# A nanobody on a flavin-oxidase-family protein, one swap at a time

The target is a pyridoxamine 5'-phosphate oxidase family protein from Desertimonas flava, possibly one domain of it: MDRNGLEVLAEDECLSLLATAWLGRIGLSIGALPAILPVAYAVDQRTVVFRTVAGSKLDAIGRGEVVCFEVDHADVDTSSGWSVLMVGRASEVTDATELAALDRLGIASWAVAADRYIRLDAAITSGRRVVRAAWPQPTALPRPPEFTRGTGPR

The binder is a nanobody, numbered straight along the chain, and it starts as: QVQLVESGGGSVQPGESLRLSCQASGRSISKDLMAWYRQAPGKQRELVARIFSYGRASYGDSAWGRFTISRDNTRNTVYLQMTSLNVEDTAVYYCNGLDPFRWPGGKVEKYWGRGTQVTVSS

Co-folded model of the target and the binder:
Amino acid sequence: MDRNGLEVLAEDECLSLLATAWLGRIGLSIGALPAILPVAYAVDQRTVVFRTVAGSKLDAIGRGEVVCFEVDHADVDTSSGWSVLMVGRASEVTDATELAALDRLGIASWAVAADRYIRLDAAITSGRRVVRAAWPQPTALPRPPEFTRGTGPR
Amino acid sequence: QVQLVESGGGSVQPGESLRLSCQASGRSISKDLMAWYRQAPGKQRELVARIFSYGRASYGDSAWGRFTISRDNTRNTVYLQMTSLNVEDTAVYYCNGLDPFRWPGGKVEKYWGRGTQVTVSS
């Protein structure tokens, strides 16, 4: 449990959860300003790999900058979810054998010409189980409805 | 407690095809990461293919270009279509699932079938 009563996930659990999804977010600094950019990714062993286009803002982080990476998902049916945060250095993959293996991971790409891979080797991996008490049921939002749960801070 | 039952294994000659099925029961697996693994005698279990809940697939090196994983969520079933089989494909094939939203005992739920034998011999 952390300070807020969320279940803390072990690193292996975090990696297992990351392996079930395909879309995450990279946090970085661009000109001293914070930015969050969506990225398609895959888990490769104990690292995260994503694709980019040459000259993009993501291309610059391949030179070993420290970034953060986050994924979260929630499920209405079980009223549960998870979040995973990784912090570490990102670097471009240039080895031809390694690139061929990464092509087989099937990482999605927004751009047709996305042909470069960046690997995040996390120094810190942290995860939390996210639980909601109840989901609001807005199917009865006819007149000014009163939500019973899920309307407060989370 | 998802139960997985594999079927479709058997003996075939090199160059032939087989289709494996993995029937799930106990609950819907539509949100789960599903996979096929295999284990030859004296070797470690290796990933053959996986299919994500959103329909995308990825393949291990031994399966690339020859095998196709698919899922039918209305039948609660995962398939492995294997083509151009060779002797090195002889193994017990296991269906595997991972439920990202269940944590029995604080661990992400992972579950396995009992396997189906595939034998390729001339």

Every structure and every verdict here comes from computation; nobody has measured an affinity.

## CDR1 against A19 and T20

Would L to F at position 33, in the binder's CDR1, disrupt binding to the target? No, predicted binding looks undisturbed, and the running best keeps L33. The leucine rests against the target's A19 and T20, and the phenylalanine rests against the same pair. Nearby, the binder's F52 also reaches the target's A21. Both side chains are greasy, which may be why this small patch accepts either one here.

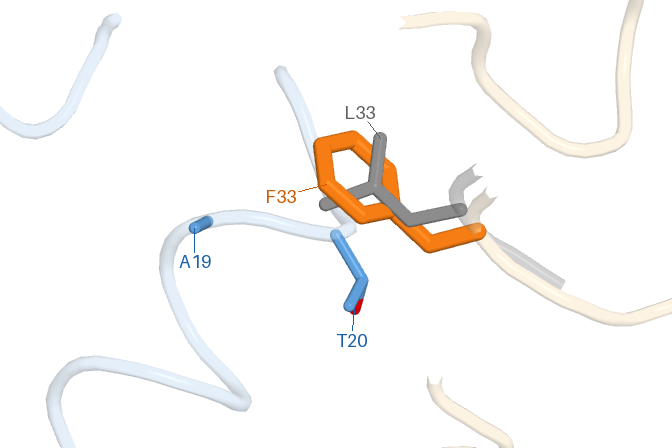
L to F at position 33, with the old side chain in gray, the new one in orange and the target's A19 and T20 in blue. Only one of the repeated predictions is pictured each time, with dashes for its possible hydrogen bonds; some don't hold up in repeat predictions, and the text doesn't count them.

## CDR3 along E13, S16 and L17

Now three swaps at once: Y to W at position 54 in CDR2, with V to T at position 108 and K to A at position 110 in CDR3. Does this set leave binding unchanged? Yes, it is predicted to rank about the same, so none of the three is carried forward. W54 spreads from the target's W22 onto T20 and A21 as well. T108 keeps V108's contacts with the target's E13 and L17 and adds a hydrogen bond to R129. But A110 loses the hydrogen bond that K110 makes to the target's S16, and the binder's W103 comes away from W82. Gains and losses may cancel, though the step cannot say which swap does what.

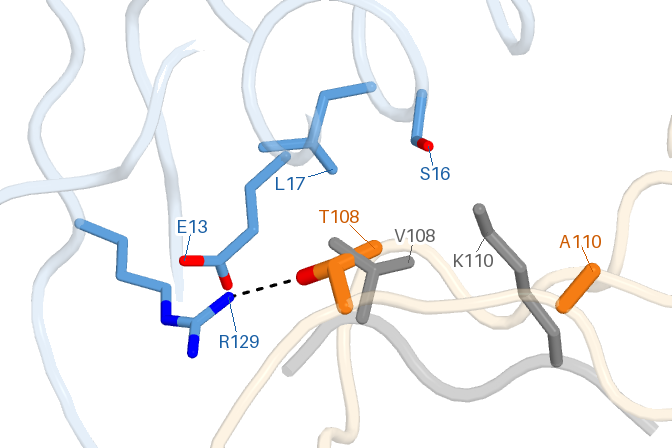
V to T at position 108 and K to A at position 110, with the target's E13, S16, L17 and R129.

Stay at position 108. Is the binding of the binder to the target lower or higher after V to L? Higher, by prediction, and L108 joins the running best. Valine lies against the target's E13 and L17, and its backbone also hydrogen-bonds to E13. Leucine keeps the side-chain contacts but not that backbone bond, while the binder's W103 and K107 lose contacts with W82 and E13. On paper that looks like a loss. Perhaps leucine's extra greasy bulk suits the ground beside L17, but the contact list alone doesn't show it.

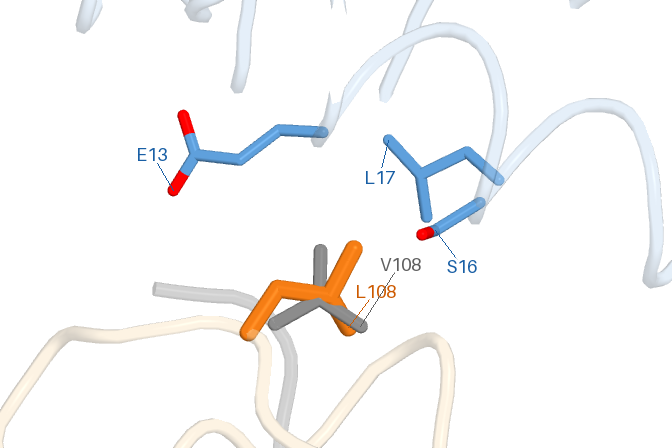
V to L at position 108, with the target's E13, S16 and L17.

What is W to F at position 103, also in CDR3, likely to do to binding? Likely diminish it: the design is predicted to rank worse, and W103 stays. The puzzle is that phenylalanine meets the same target residues as tryptophan, namely L9, L17 and R129. The binder's F101 and L108 even gain backbone hydrogen bonds, to S80 and E13. A plausible reason is size, since the smaller ring can cover less of the same surface.

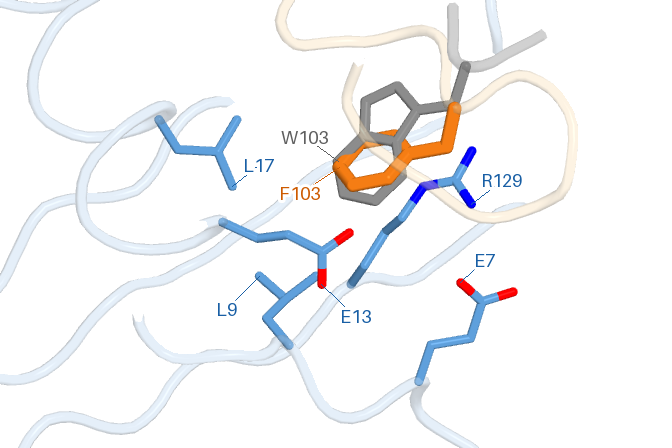
W to F at position 103, with the target's E7, L9, E13, L17 and R129.

Next to F101 sits P100. I would like to know whether P to F at position 100 tends to improve or spoil binding to the target. It tends to spoil it, and by a wide margin in the prediction, so P100 stays. The proline sits against the target's T20. With phenylalanine the model no longer settles on a trustworthy arrangement, so there are no new contacts to interpret. One inference is that proline's rigid ring helps hold the loop in shape, which phenylalanine cannot do.

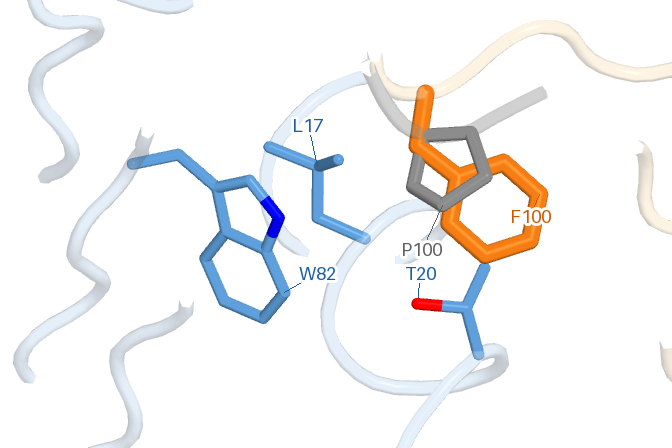
P to F at position 100, with the target's L17, T20 and W82.

## CDR2 over the A19 to A21 stretch

Is F to N at position 52, in CDR2, likely to be harmful to binding? No, likely neutral: the predicted rank is about the same, and F52 stays in the running best. The phenylalanine only grazes the target's A19 and T20. Asparagine rests on T20, and its side chain hydrogen-bonds to the backbone of A19. Elsewhere, the binder's D61 loses its salt bridge with the target's R104, and L98 leaves S16. A polar side chain seems able to replace a greasy one that was doing little.

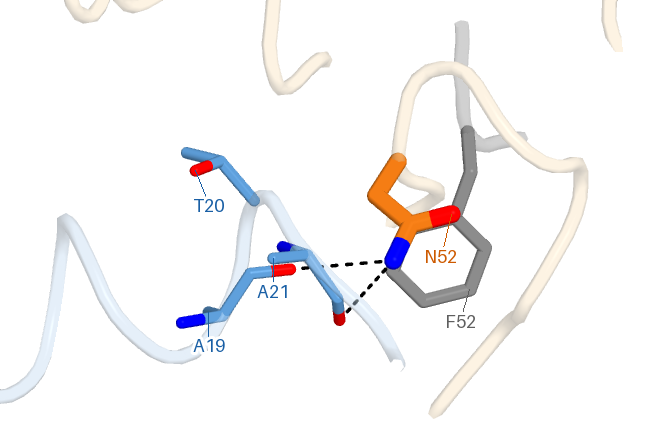
F to N at position 52, with the target's A19, T20 and A21.

Would Y to F at position 59, at the far end of CDR2, disrupt binding to the target? No, predicted binding looks undisturbed, and Y59 remains. Before and after, this side chain has only a light touch on the target's R104. The swap removes a single hydroxyl group, and that group had no recorded contact to lose, which probably explains the quiet result.

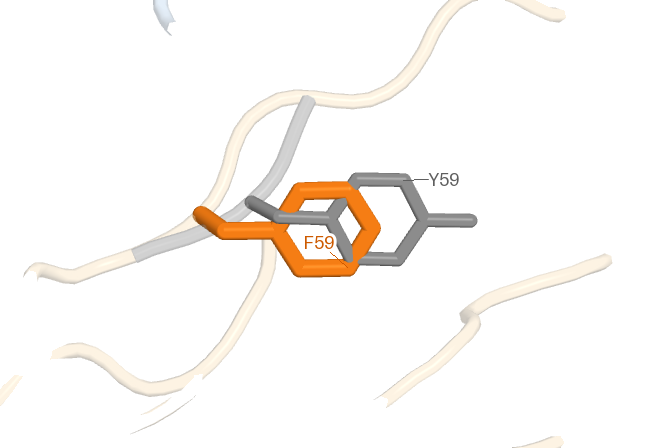
Y to F at position 59, where no target residue is close enough to be drawn.

## The loops around T20

Back in CDR3, take three swaps together: L to E at position 98, P to K at position 100 and L to V at position 108. Does the set leave binding unchanged? No, predicted binding goes down, and far down, so the running best stands. Before the change, L98 lies against the target's S16 and T20, P100 against T20, and L108 against E13 and L17. Afterwards the model gives no dependable placement for any of them. Two charges now replace uncharged side chains, which may suit this contact poorly, but the three swaps cannot be blamed separately.

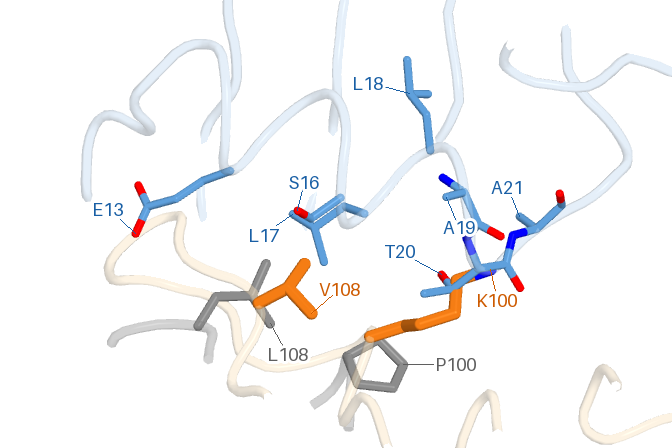
P to K at position 100 and L to V at position 108, laid onto the earlier design's pose, with the target's E13, S16, L17, L18, A19, T20 and A21.

Return to CDR1, now with L108 in the background. Is the binding of the binder to the target lower or higher after L to F at position 33? Lower, by prediction, so L33 stays again. Yet F33 touches both A19 and T20 of the target, where L33 touches only T20, and the binder's F52 gains T20 and A21. The one listed loss is the contact between the binder's R102 and the target's T78. The contacts do not explain why this swap, neutral earlier, now costs something.

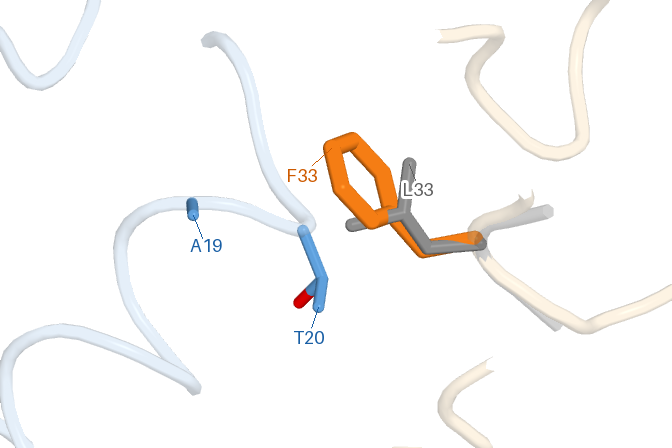
L to F at position 33 in the later design, with the target's A19 and T20.

What are three CDR2 swaps, F to N at position 52, R to Q at position 56 and S to A at position 58, likely to do to binding? Likely enhance it: the set is predicted to rank better, and all three enter the running best. N52 now hydrogen-bonds to the backbone of the target's A19 and A21. Q56 gives up R56's contact with A108 but bonds to the backbone of Y41 and G106. A58 keeps the same light touch on R104 and L105 that S58 had. The binder's R50 also gains a contact with A19 and a hydrogen bond to the backbone of V43. Uncharged amide side chains may suit this exposed backbone. Since N52 alone was neutral, the gain belongs to the set, not to any one member.

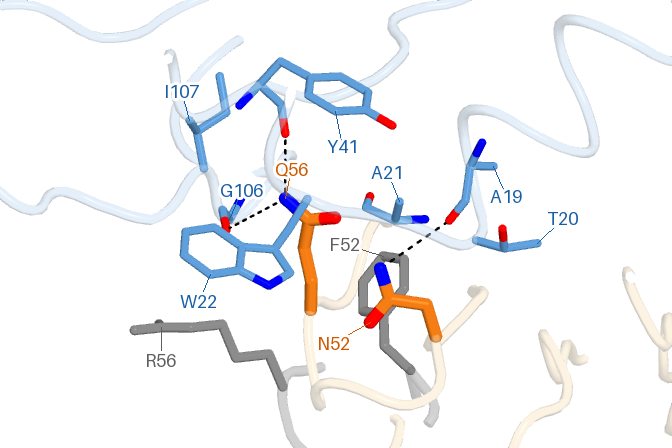
R to Q at position 56 and F to N at position 52, with the target's A19, T20, A21, W22, Y41, G106 and I107.

## From T20 to T78, and back to V43

I would also like to know whether P to L at position 100 tends to improve or spoil binding to the target. It tends to spoil it, again by a large predicted margin, and P100 stays. Leucine keeps only a faint touch on the target's L17 and T20. More tellingly, the neighboring F101 of the binder loses H73, A74 and D75. Leucine, like phenylalanine, lacks proline's rigid ring, so a shift in the loop is a reasonable inference.

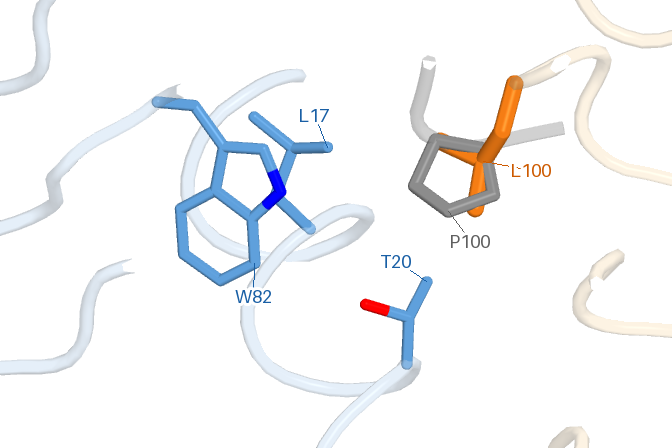
P to L at position 100, with the target's L17, T20 and W82.

Is R to V at position 102, two residues along, likely to be harmful to binding? No, likely neutral in the prediction, and R102 is kept. Arginine only skims the target's T78, while valine sits firmly against it. The binder's F101 also picks up backbone hydrogen bonds to S80 and R129. Even so, the rank hardly moves, so this spot probably carries little of the binding.

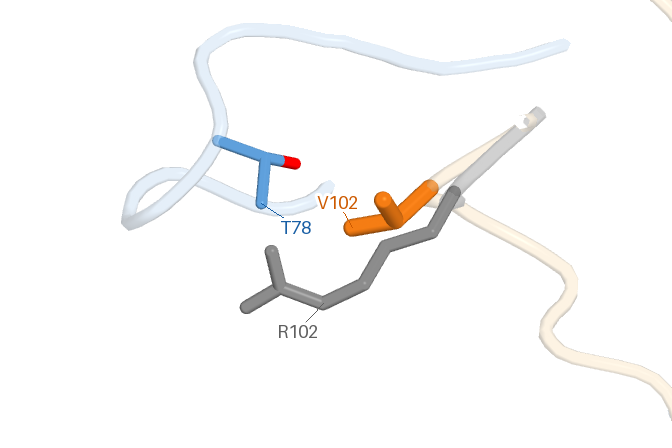
R to V at position 102, with the target's T78.

Would R to L at position 50, at the start of CDR2, disrupt binding to the target? Yes, predicted binding is badly disrupted, and R50 stays. Arginine rests on the target's A19 and hydrogen-bonds to the backbone of V43. Leucine holds no lasting contact, and the salt bridge between the binder's D61 and the target's R104 goes too. The likely reason is plain: leucine's side chain cannot form hydrogen bonds.

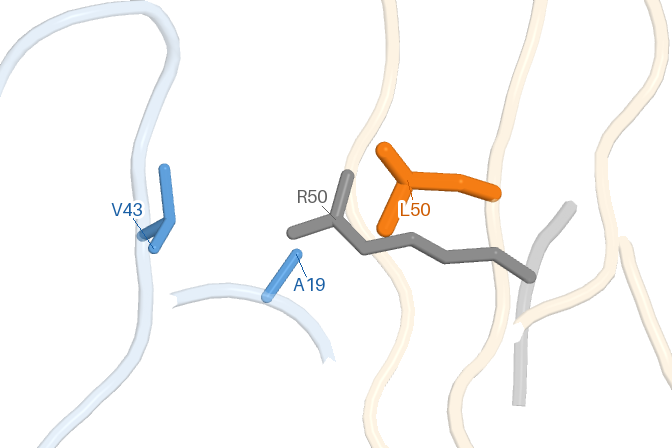
R to L at position 50, with the target's A19 and V43.

Does R to Y at position 102 leave binding unchanged? Yes, the predicted rank is about the same, and R102 remains. Tyrosine finds no steady partner on the target, but arginine's hold on T78 was slight, so there was little to lose. The binder's K31 drops its salt bridges with the target's D75 and D77, while L98 regains S16.

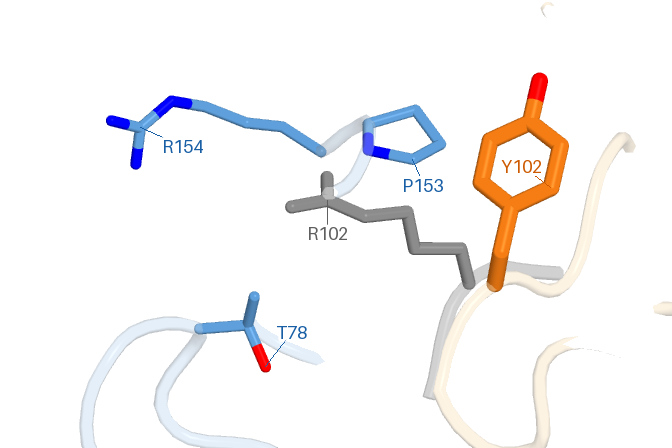
R to Y at position 102, with the target's T78, P153 and R154.

## CDR2 beside R104, L105 and G106

Is the binding of the binder to the target lower or higher after A to F at position 57, in CDR2? Higher, by prediction, and F57 joins the running best. Alanine only brushes the target's R104, L105 and G106, whereas phenylalanine lies squarely against all three. The binder's Q56 also gains contact with W22. The inference is that alanine was too small to cover this surface and a broad aromatic ring can.

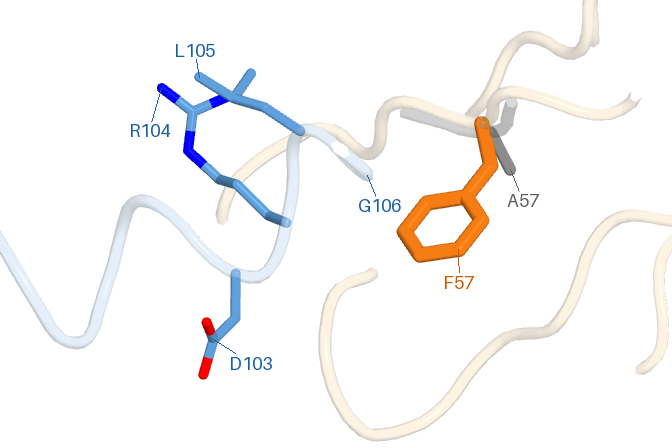
A to F at position 57, with the target's D103, R104, L105 and G106.

What is Q to Y at position 56, right beside it, likely to do to binding? Likely nothing: the predicted rank is about the same, and Q56 stays. Glutamine touches the target's W22 and hydrogen-bonds to the backbone of Y41. Tyrosine keeps W22, adds A108 and loses the bond. More aromatic contact may roughly pay for the missing hydrogen bond.

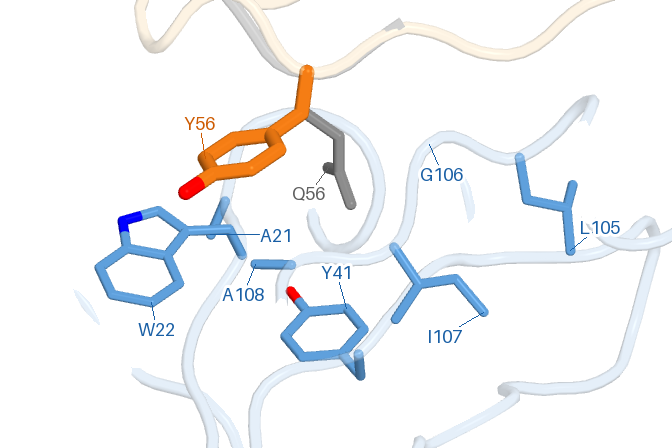
Q to Y at position 56, with the target's A21, W22, Y41, L105, G106, I107 and A108.

The overall best is therefore the design that carries N52, Q56, F57, A58 and L108, predicted to rank far better than the start: QVQLVESGGGSVQPGESLRLSCQASGRSISKDLMAWYRQAPGKQRELVARINSYGQFAYGDSAWGRFTISRDNTRNTVYLQMTSLNVEDTAVYYCNGLDPFRWPGGKLEKYWGRGTQVTVSS

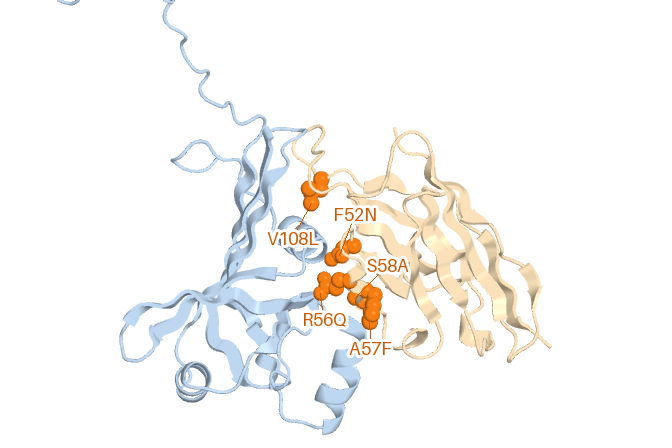
The whole final complex, with the target in pale blue, the binder in pale orange and the side chains that differ from the start as orange spheres.

## What this target wants from a binder

The predictions favor keeping proline at position 100, against the target's T20. Phenylalanine and leucine each cost a great deal there, and lysine appeared only in a set that failed badly. They also favor arginine at position 50, reaching A19 and the backbone of V43, though leucine is the only replacement tried.

Large or greasy side chains look best at three places: tryptophan at position 103 by L17 and R129, leucine at position 108 by E13 and L17, and phenylalanine at position 57 over R104 to G106. At position 33, leucine is the safer choice, since phenylalanine was neutral once and worse later.

Along the backbone from A19 to A21 and at Y41, polar N52 and Q56 fit well, but their gain came together with A58, and tyrosine at position 56 did about as well as glutamine. Positions 59 and 102 seem forgiving.

What to avoid, then? Losing the proline at position 100, trimming W103, and giving up R50's hydrogen bonding. Charges at positions 98 and 100 also look risky, though they were only tried together. The binder's F101, K31 and D61 face H73 to D75, the acidic D75 and D77, and R104 respectively, but none was swapped, so their worth remains untested.